Engineer: What surface does this antibody Fv cover on its target, an SH3 domain-containing protein from Gammaproteobacteria?

The target sequence is MQFLVINPHSSQYPNPIQFNAGEQVSLGVEDTEFPGWVRTTTGDGNQGWAPKSYFRVENGEAIALCDYSARELDTQVGEHLTLKQSLLGWGWVENAQGERGWVPLNTLKMAG

The starting Fv is VH: QITLKESGPTLVKPTQTLTLTCTVSGFSLTSAGIHWIRQPPGKALEWLGVIFVTGSTEYNAAFMSRLTITKDNSKNQVVLTMNNMDPVDTATYYCARLPGMKREEYYWGQGTLVTVSS VL: DIQMTQSPSSLSASVGDRVTITCKASQDISAFIAWYQQKPGKAPKLLIYDNSKLQTGVPDRFSGSGYGTDFTFTISSLQPEDIATYFCQQEKSYPLTFGQGTKLEIK

The two are predicted to dock like this:
């Protein structure tokens, strides 16, 4: 489904976290703008944000249920994006160059 | 430019209810949660609570029996209400927008000193 | 609640000195820590977030490190404008909690 960028997005995480199913991570507090996203520290010590629902917590340990990348896309007003997945106020999108990443859904509107 | 400003009484008598208003400018309360944090003179900062964009709240358990945080998005106001004030509650009270997922930017109000004495 | 115990409580150093401040968390917070600077009569200023990342506009003489329960904040070469009180803050869980502060003075 095609969407139009109505506000630009610039990534705040030039080295985004990623993990595979079965990996252990550490979780922090939930975001106050996007509830359901939690601070996440991966095994390499890198920090970012991930959906709380992507983990199971057993004995205080968070174990990933799926593969995930926190990669974001930089966008410009007027750009057309294909929405692949929406989750908790963010969309996993693909641009015309085939690059994929997260953008806030409130920067987009449905194209025509 | 983004600002937060605390307003309300600077002197409160013991047992009275304190009401402080945080007025925000340059952003919408639908796009950021707001924290209340206080600092007694010469002491560490104490987190009181947060109101999420959804209107949900988290409170510090030490204060939750007498603490309420509400907001009015259309007025750009977040309101702290604290019942049964005591001289130990004398502090500078801050509202703050802390870093989050979309933005690493943070903003604190300048703070307002509230003195509790008879 | 997670307690943050900071040391030393005060520190006096000369311009150009390396300054080190530590925080100990009462339980494992992995790397969910931030460091603030506060000058008298002012709100706290965020210096370091996510353990070791500098906030925009913060000079690179400031750094943070650690993992688990033991964390270190360093000023590599003290400047006159660095006179302030410094706090750590954990972001592992609510309530957010702060160290009691280290008052830094220059000889």

Analyst: It covers a strand face around Ser26 to Val29 and Arg39, an acidic loop from Glu30 to Pro35, and an aromatic patch including Trp37, Trp49 and Trp90. Binder residues carry VH or VL, numbered sequentially along each chain, and all others are the target's. Every structure and outcome here reflects a computed view of the interface, not a laboratory measurement.

Engineer: Does changing VH Gly100 to Ile and VH Met101 to Leu strengthen binding?

Analyst: No, predicted binding gets much weaker. VH Leu101 keeps the backbone hydrogen bond to Asp31 and gains Phe34, but loses methionine's packing against Asp31 and Trp37. VH Ile100 adds bulk with little contact. Branched side chains may fit this part of CDR-H3 poorly, though neither change can be blamed alone.

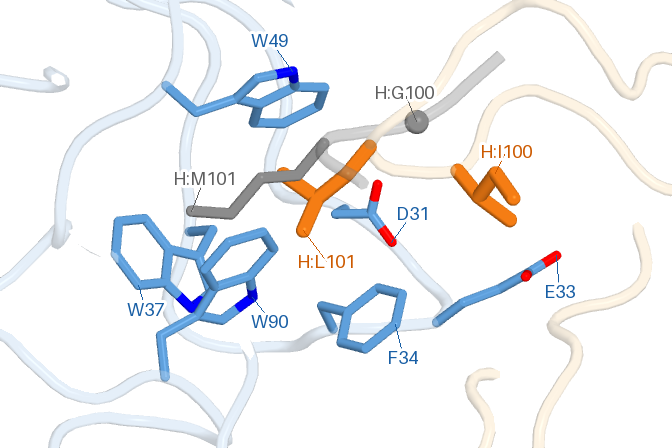
VH Gly100 to Ile and VH Met101 to Leu near Asp31, Trp37 and Trp49, with old side chains gray, new ones orange and target residues blue. The close-ups each come from a single predicted structure, whose polar contacts are dashed; a bond that most other predictions lack is treated as absent in the text.

Engineer: In what direction, if any, would VH Phe52 to His move binding?

Analyst: Downward, in the prediction. In CDR-H2, phenylalanine rests against Asp31 and Thr32, while the smaller, more polar histidine keeps only Thr32. A backbone hydrogen bond between VL Glu91 and Val29 also disappears. The starting Fv remains the working design.

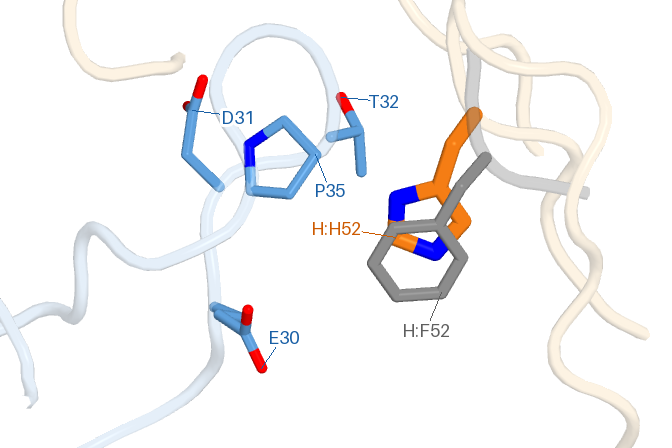
VH Phe52 to His beside target Asp31 and Thr32.

Engineer: True or false: VH Lys102 to Leu makes the Fv a weaker binder.

Analyst: False, it is predicted to bind more strongly, and this becomes the working design. Lysine lies against Phe34, whereas leucine only grazes Phe34, Trp90 and their neighbors. At Thr32, packing from VH Val50 appears and a hydrogen bond from VH Gly33 goes. These contacts don't readily explain the gain; perhaps an uncharged side chain suits the aromatic surroundings.

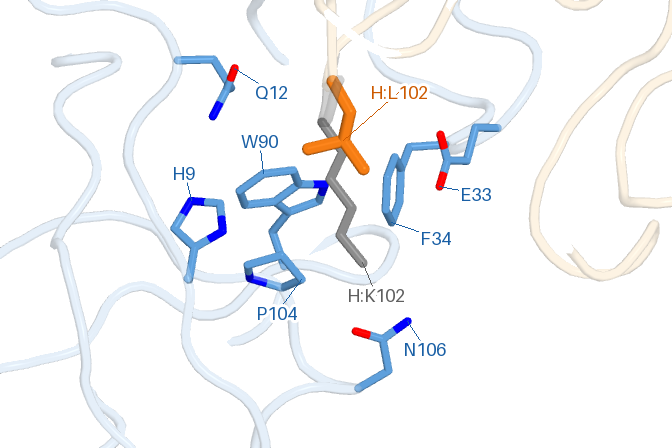
VH Lys102 to Leu near target Glu33, Phe34 and Trp90.

Engineer: Is VH Val53 to Gln, with VL Tyr94 to Val, likely to strengthen binding?

Analyst: No, it is expected to weaken it. VH Gln53 keeps valine's contacts and adds a hydrogen bond to the Glu33 backbone. In CDR-L3, however, VL Val94 loses tyrosine's hydrogen bond to the Glu30 backbone and most of its contact with Val29. VH Glu58 also ends up near the like-charged Glu30. Those costs plausibly outweigh the new bond.

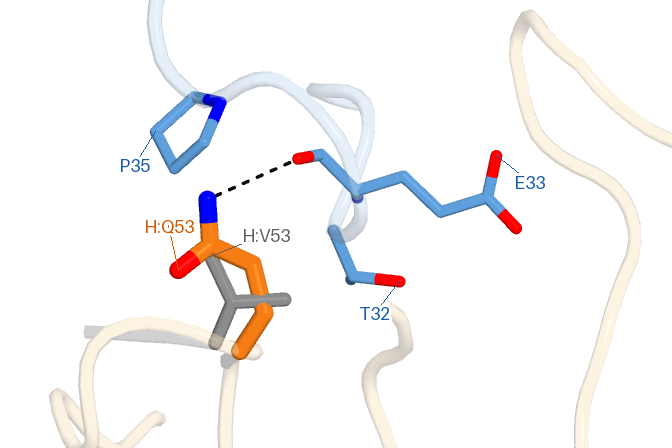
VH Val53 to Gln beside target Thr32, Glu33 and Pro35.

Engineer: What do VH Gly33 to Lys and VH Arg97 to Gln do to the strength of the complex?

Analyst: They weaken it greatly in the prediction. Beforehand, VH Gly33 brushes Thr32 and VH Arg97 brushes Glu33. Afterward, the Fv cannot be placed reliably, so there are no new contacts to interpret. Lysine may crowd the loop, and glutamine removes a positive charge near it.

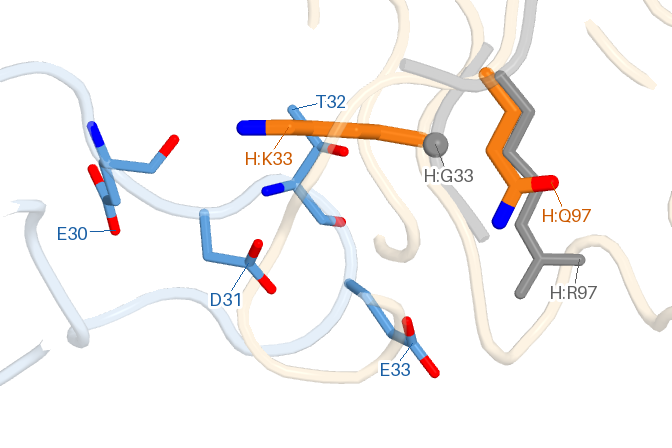
VH Gly33 to Lys and VH Arg97 to Gln, laid onto the earlier design's pose, near target Thr32 and Glu33.

Engineer: Does VL Phe32 to Tyr strengthen binding?

Analyst: No, predicted binding stays about the same. Either ring in CDR-L1 lies across Ser26, Leu27, Gly28 and Arg39. Tyrosine trades packing against Thr40 and Thr41 for hydrogen bonds to Ser26 and Thr41, which may only repay the cost of taking its hydroxyl out of water. Phenylalanine stays.

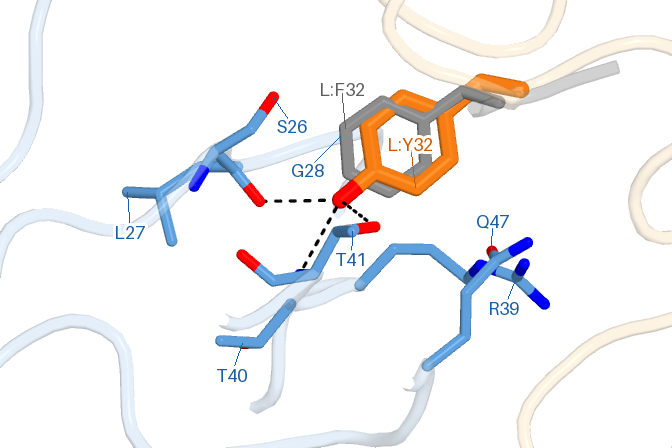
VL Phe32 to Tyr beside target Ser26, Arg39 and Thr41.

Engineer: Which way, if any, would VL Leu96 to Glu move binding?

Analyst: Neither way; modelled binding stays roughly put. Leucine scarcely reaches Val29, while glutamate sits against it. VH Leu102 gains contact with Glu33, but VH Met101 loses Phe34. A charged group probably gains little from a nonpolar neighbor, and the change is not kept.

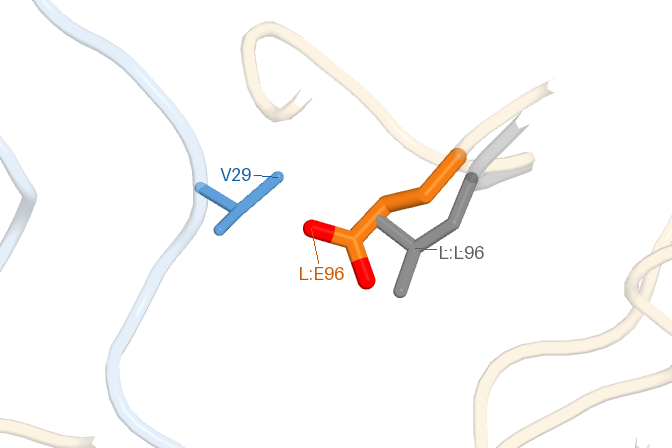
VL Leu96 to Glu beside target Val29.

Engineer: True or false: VH Ala32 to Tyr with VH Leu102 to Lys makes a weaker binder.

Analyst: True, predicted binding weakens. VH Tyr32 reaches Glu33, where alanine has no steady contact. VH Lys102 replaces leucine's light touches with packing against Glu33 and Phe34 and a salt bridge to Glu33. The added contacts don't explain the decline, but it agrees with the earlier preference for leucine. The tyrosine's share is unknown.

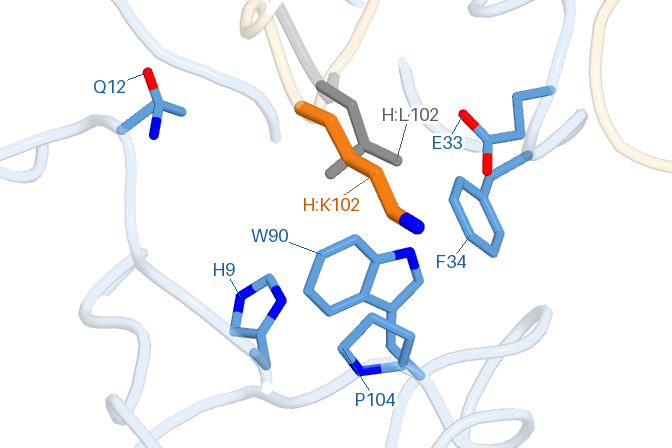
VH Leu102 to Lys near target Glu33, Phe34 and Trp90.

Engineer: Is VH Arg97 to Ala likely to strengthen binding?

Analyst: No, the prediction is weaker binding. Arginine only skims Glu33, and alanine has no stable contact at all. Elsewhere, VL Glu91 loses its salt bridge to Arg39 and VH Val53 leaves Pro35. The arginine may complement the acidic loop or support the shape of CDR-H3.

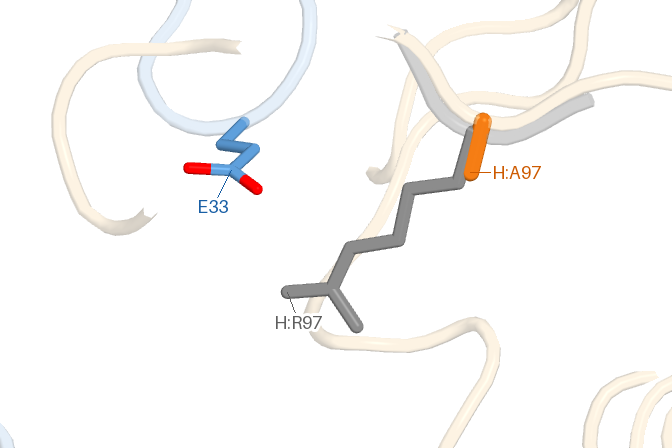
VH Arg97 to Ala near target Glu33.

Engineer: What does VH Met101 to Arg do to the strength of the complex?

Analyst: It strengthens the modelled complex and joins VH Leu102 in the working design. Arginine keeps methionine's backbone hydrogen bond to Asp31 and its packing against Asp31, Phe34, Trp37, Trp49 and Trp90, then adds a salt bridge to Glu72. Its long stem apparently fills the aromatic patch while its charged tip reaches the acid.

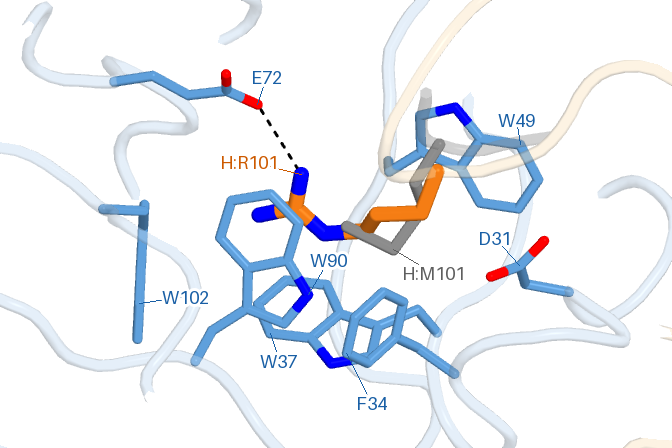
VH Met101 to Arg among target Trp37, Trp49, Glu72 and Trp90.

Engineer: Does VH Glu104 to Pro, with VL Tyr94 to Arg, strengthen binding?

Analyst: Yes, predicted binding strengthens, and both changes enter the working design. VH Pro104 trades glutamate's hydrogen bond to Tyr13 for packing against Gln12 and Tyr13. VL Arg94 preserves tyrosine's contacts with Val29 and the Glu30 backbone. CDR-H2 loses some packing, including VH Phe52 against Asp31, but VH Arg97 gains a salt bridge to Glu33, and the VH Gly100 backbone bonds to Tyr13 and Trp49. Proline may steady CDR-H3 and arginine may suit the acidic loop; their contributions cannot be separated.

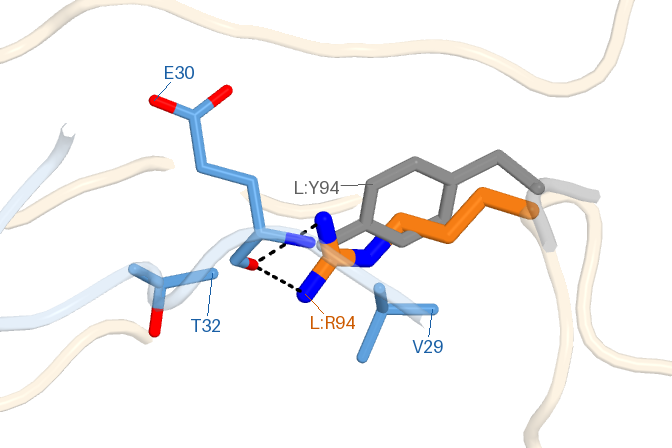
VL Tyr94 to Arg beside target Val29, Glu30 and Thr32.

Engineer: In what direction, if any, would VH Ser31 to Leu and VL Asn51 to Ser move binding?

Analyst: In no clear direction, as computed, so neither is kept. VH Leu31 grazes Glu33 as serine does, and also Asn106. VL Ser51 gives up a faint contact with Gln47. Other VL contacts shift from Ser26 and Gln47 toward Thr41. Both changed positions appear peripheral.

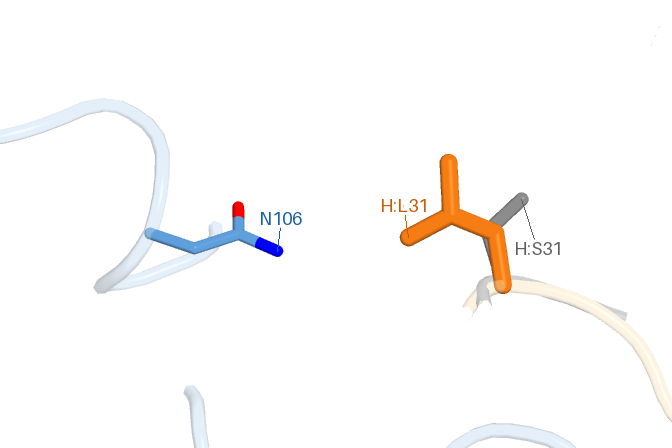
VH Ser31 to Leu near target Asn106.

Engineer: True or false: VH Phe52 to Asn with VH Leu102 to Met makes a weaker binder.

Analyst: False; predicted binding barely shifts, and the working design stands. VH Met102 keeps leucine's backbone bond to Glu33 and packing against Phe34 and Trp90, and adds the target's Pro104. VH Asn52 keeps the Thr32 contact. Phenylalanine has already lost Asp31 here, so replacing it may cost less than in the histidine design, or the two changes may offset each other.

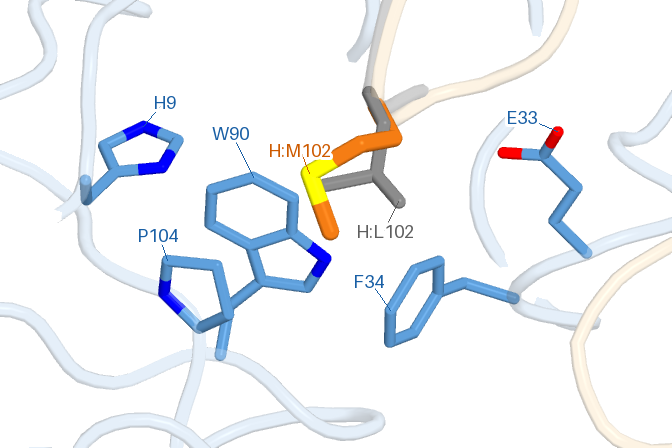
VH Leu102 to Met near target Phe34, Trp90 and Pro104.

Engineer: Is VH Pro104 to Ile likely to strengthen binding?

Analyst: No, it is predicted to be about neutral, so proline stays. Both sit against Gln12 and Tyr13. Isoleucine adds a backbone hydrogen bond to Gln12, while VH Arg97 loses its salt bridge and VH Arg103 its backbone bond to Tyr13. Nonpolar packing may matter more here than proline's rigidity.

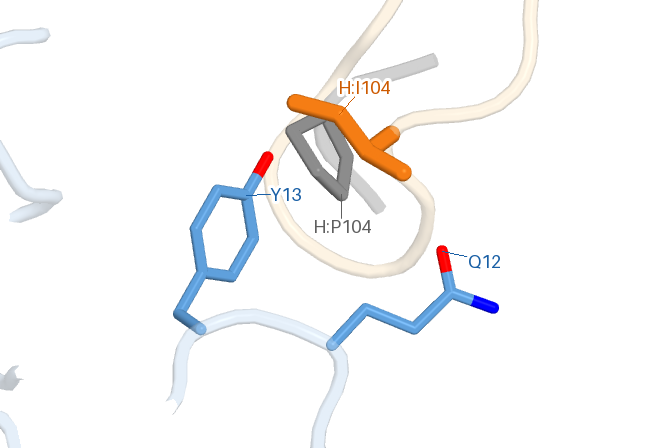
VH Pro104 to Ile beside target Gln12 and Tyr13.

Engineer: What does VL Phe32 to Tyr do to the complex in this working design?

Analyst: Nothing notable to its predicted strength, and it is not kept. Tyrosine again exchanges packing against Thr40 and Thr41 for hydrogen bonds to Ser26 and Thr41, suggesting that the shared ring does most of the work.

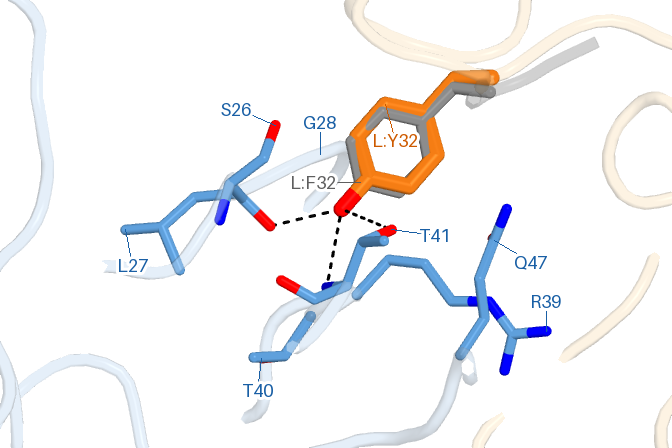
VL Phe32 to Tyr beside target Ser26, Thr41 and Gln47.

Engineer: Which design is best overall?

Analyst: The one combining VH Met101 to Arg, VH Lys102 to Leu, VH Glu104 to Pro and VL Tyr94 to Arg. It is predicted to bind far better than the start, with a confidently modelled interface.

Its sequence is VH: QITLKESGPTLVKPTQTLTLTCTVSGFSLTSAGIHWIRQPPGKALEWLGVIFVTGSTEYNAAFMSRLTITKDNSKNQVVLTMNNMDPVDTATYYCARLPGRLRPEYYWGQGTLVTVSS VL: DIQMTQSPSSLSASVGDRVTITCKASQDISAFIAWYQQKPGKAPKLLIYDNSKLQTGVPDRFSGSGYGTDFTFTISSLQPEDIATYFCQQEKSRPLTFGQGTKLEIK

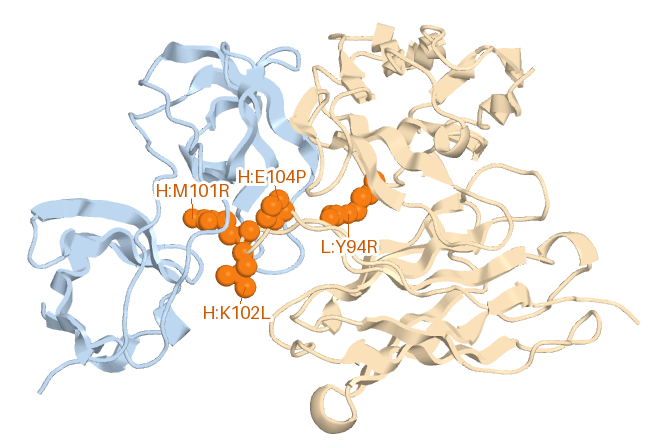
The whole final complex, with the target pale blue, the binder pale orange and side chains that differ from the start as orange spheres.

Engineer: What does this target want from a binder?

Analyst: The predictions favor a CDR-H3 that covers the aromatic patch and answers the nearby acids. That means arginine at VH 101, reaching past the tryptophans to Glu72, and VH Arg97 near Glu33. Nonpolar side chains suit VH 102, such as leucine or probably methionine, and VH 104, such as proline or isoleucine.

Around that core, they favor phenylalanine or tyrosine at VL 32 on the strand face, and a side chain at VL 94 that spans Val29 and bonds to the Glu30 backbone. The best design also retains the VL Asp50 salt bridge to Arg39 and the VH Val53 backbone bond to Thr32.

They argue against alanine at VH 97, histidine at VH 52 and lysine at VH 102. Enlarging VH Gly33 or VH Gly100, or shortening VH 101 or VL 94, looks risky, though that evidence comes only from paired changes. Extra polar contacts alone do not reliably improve predicted binding; the clearest gain from one comes with the existing packing intact.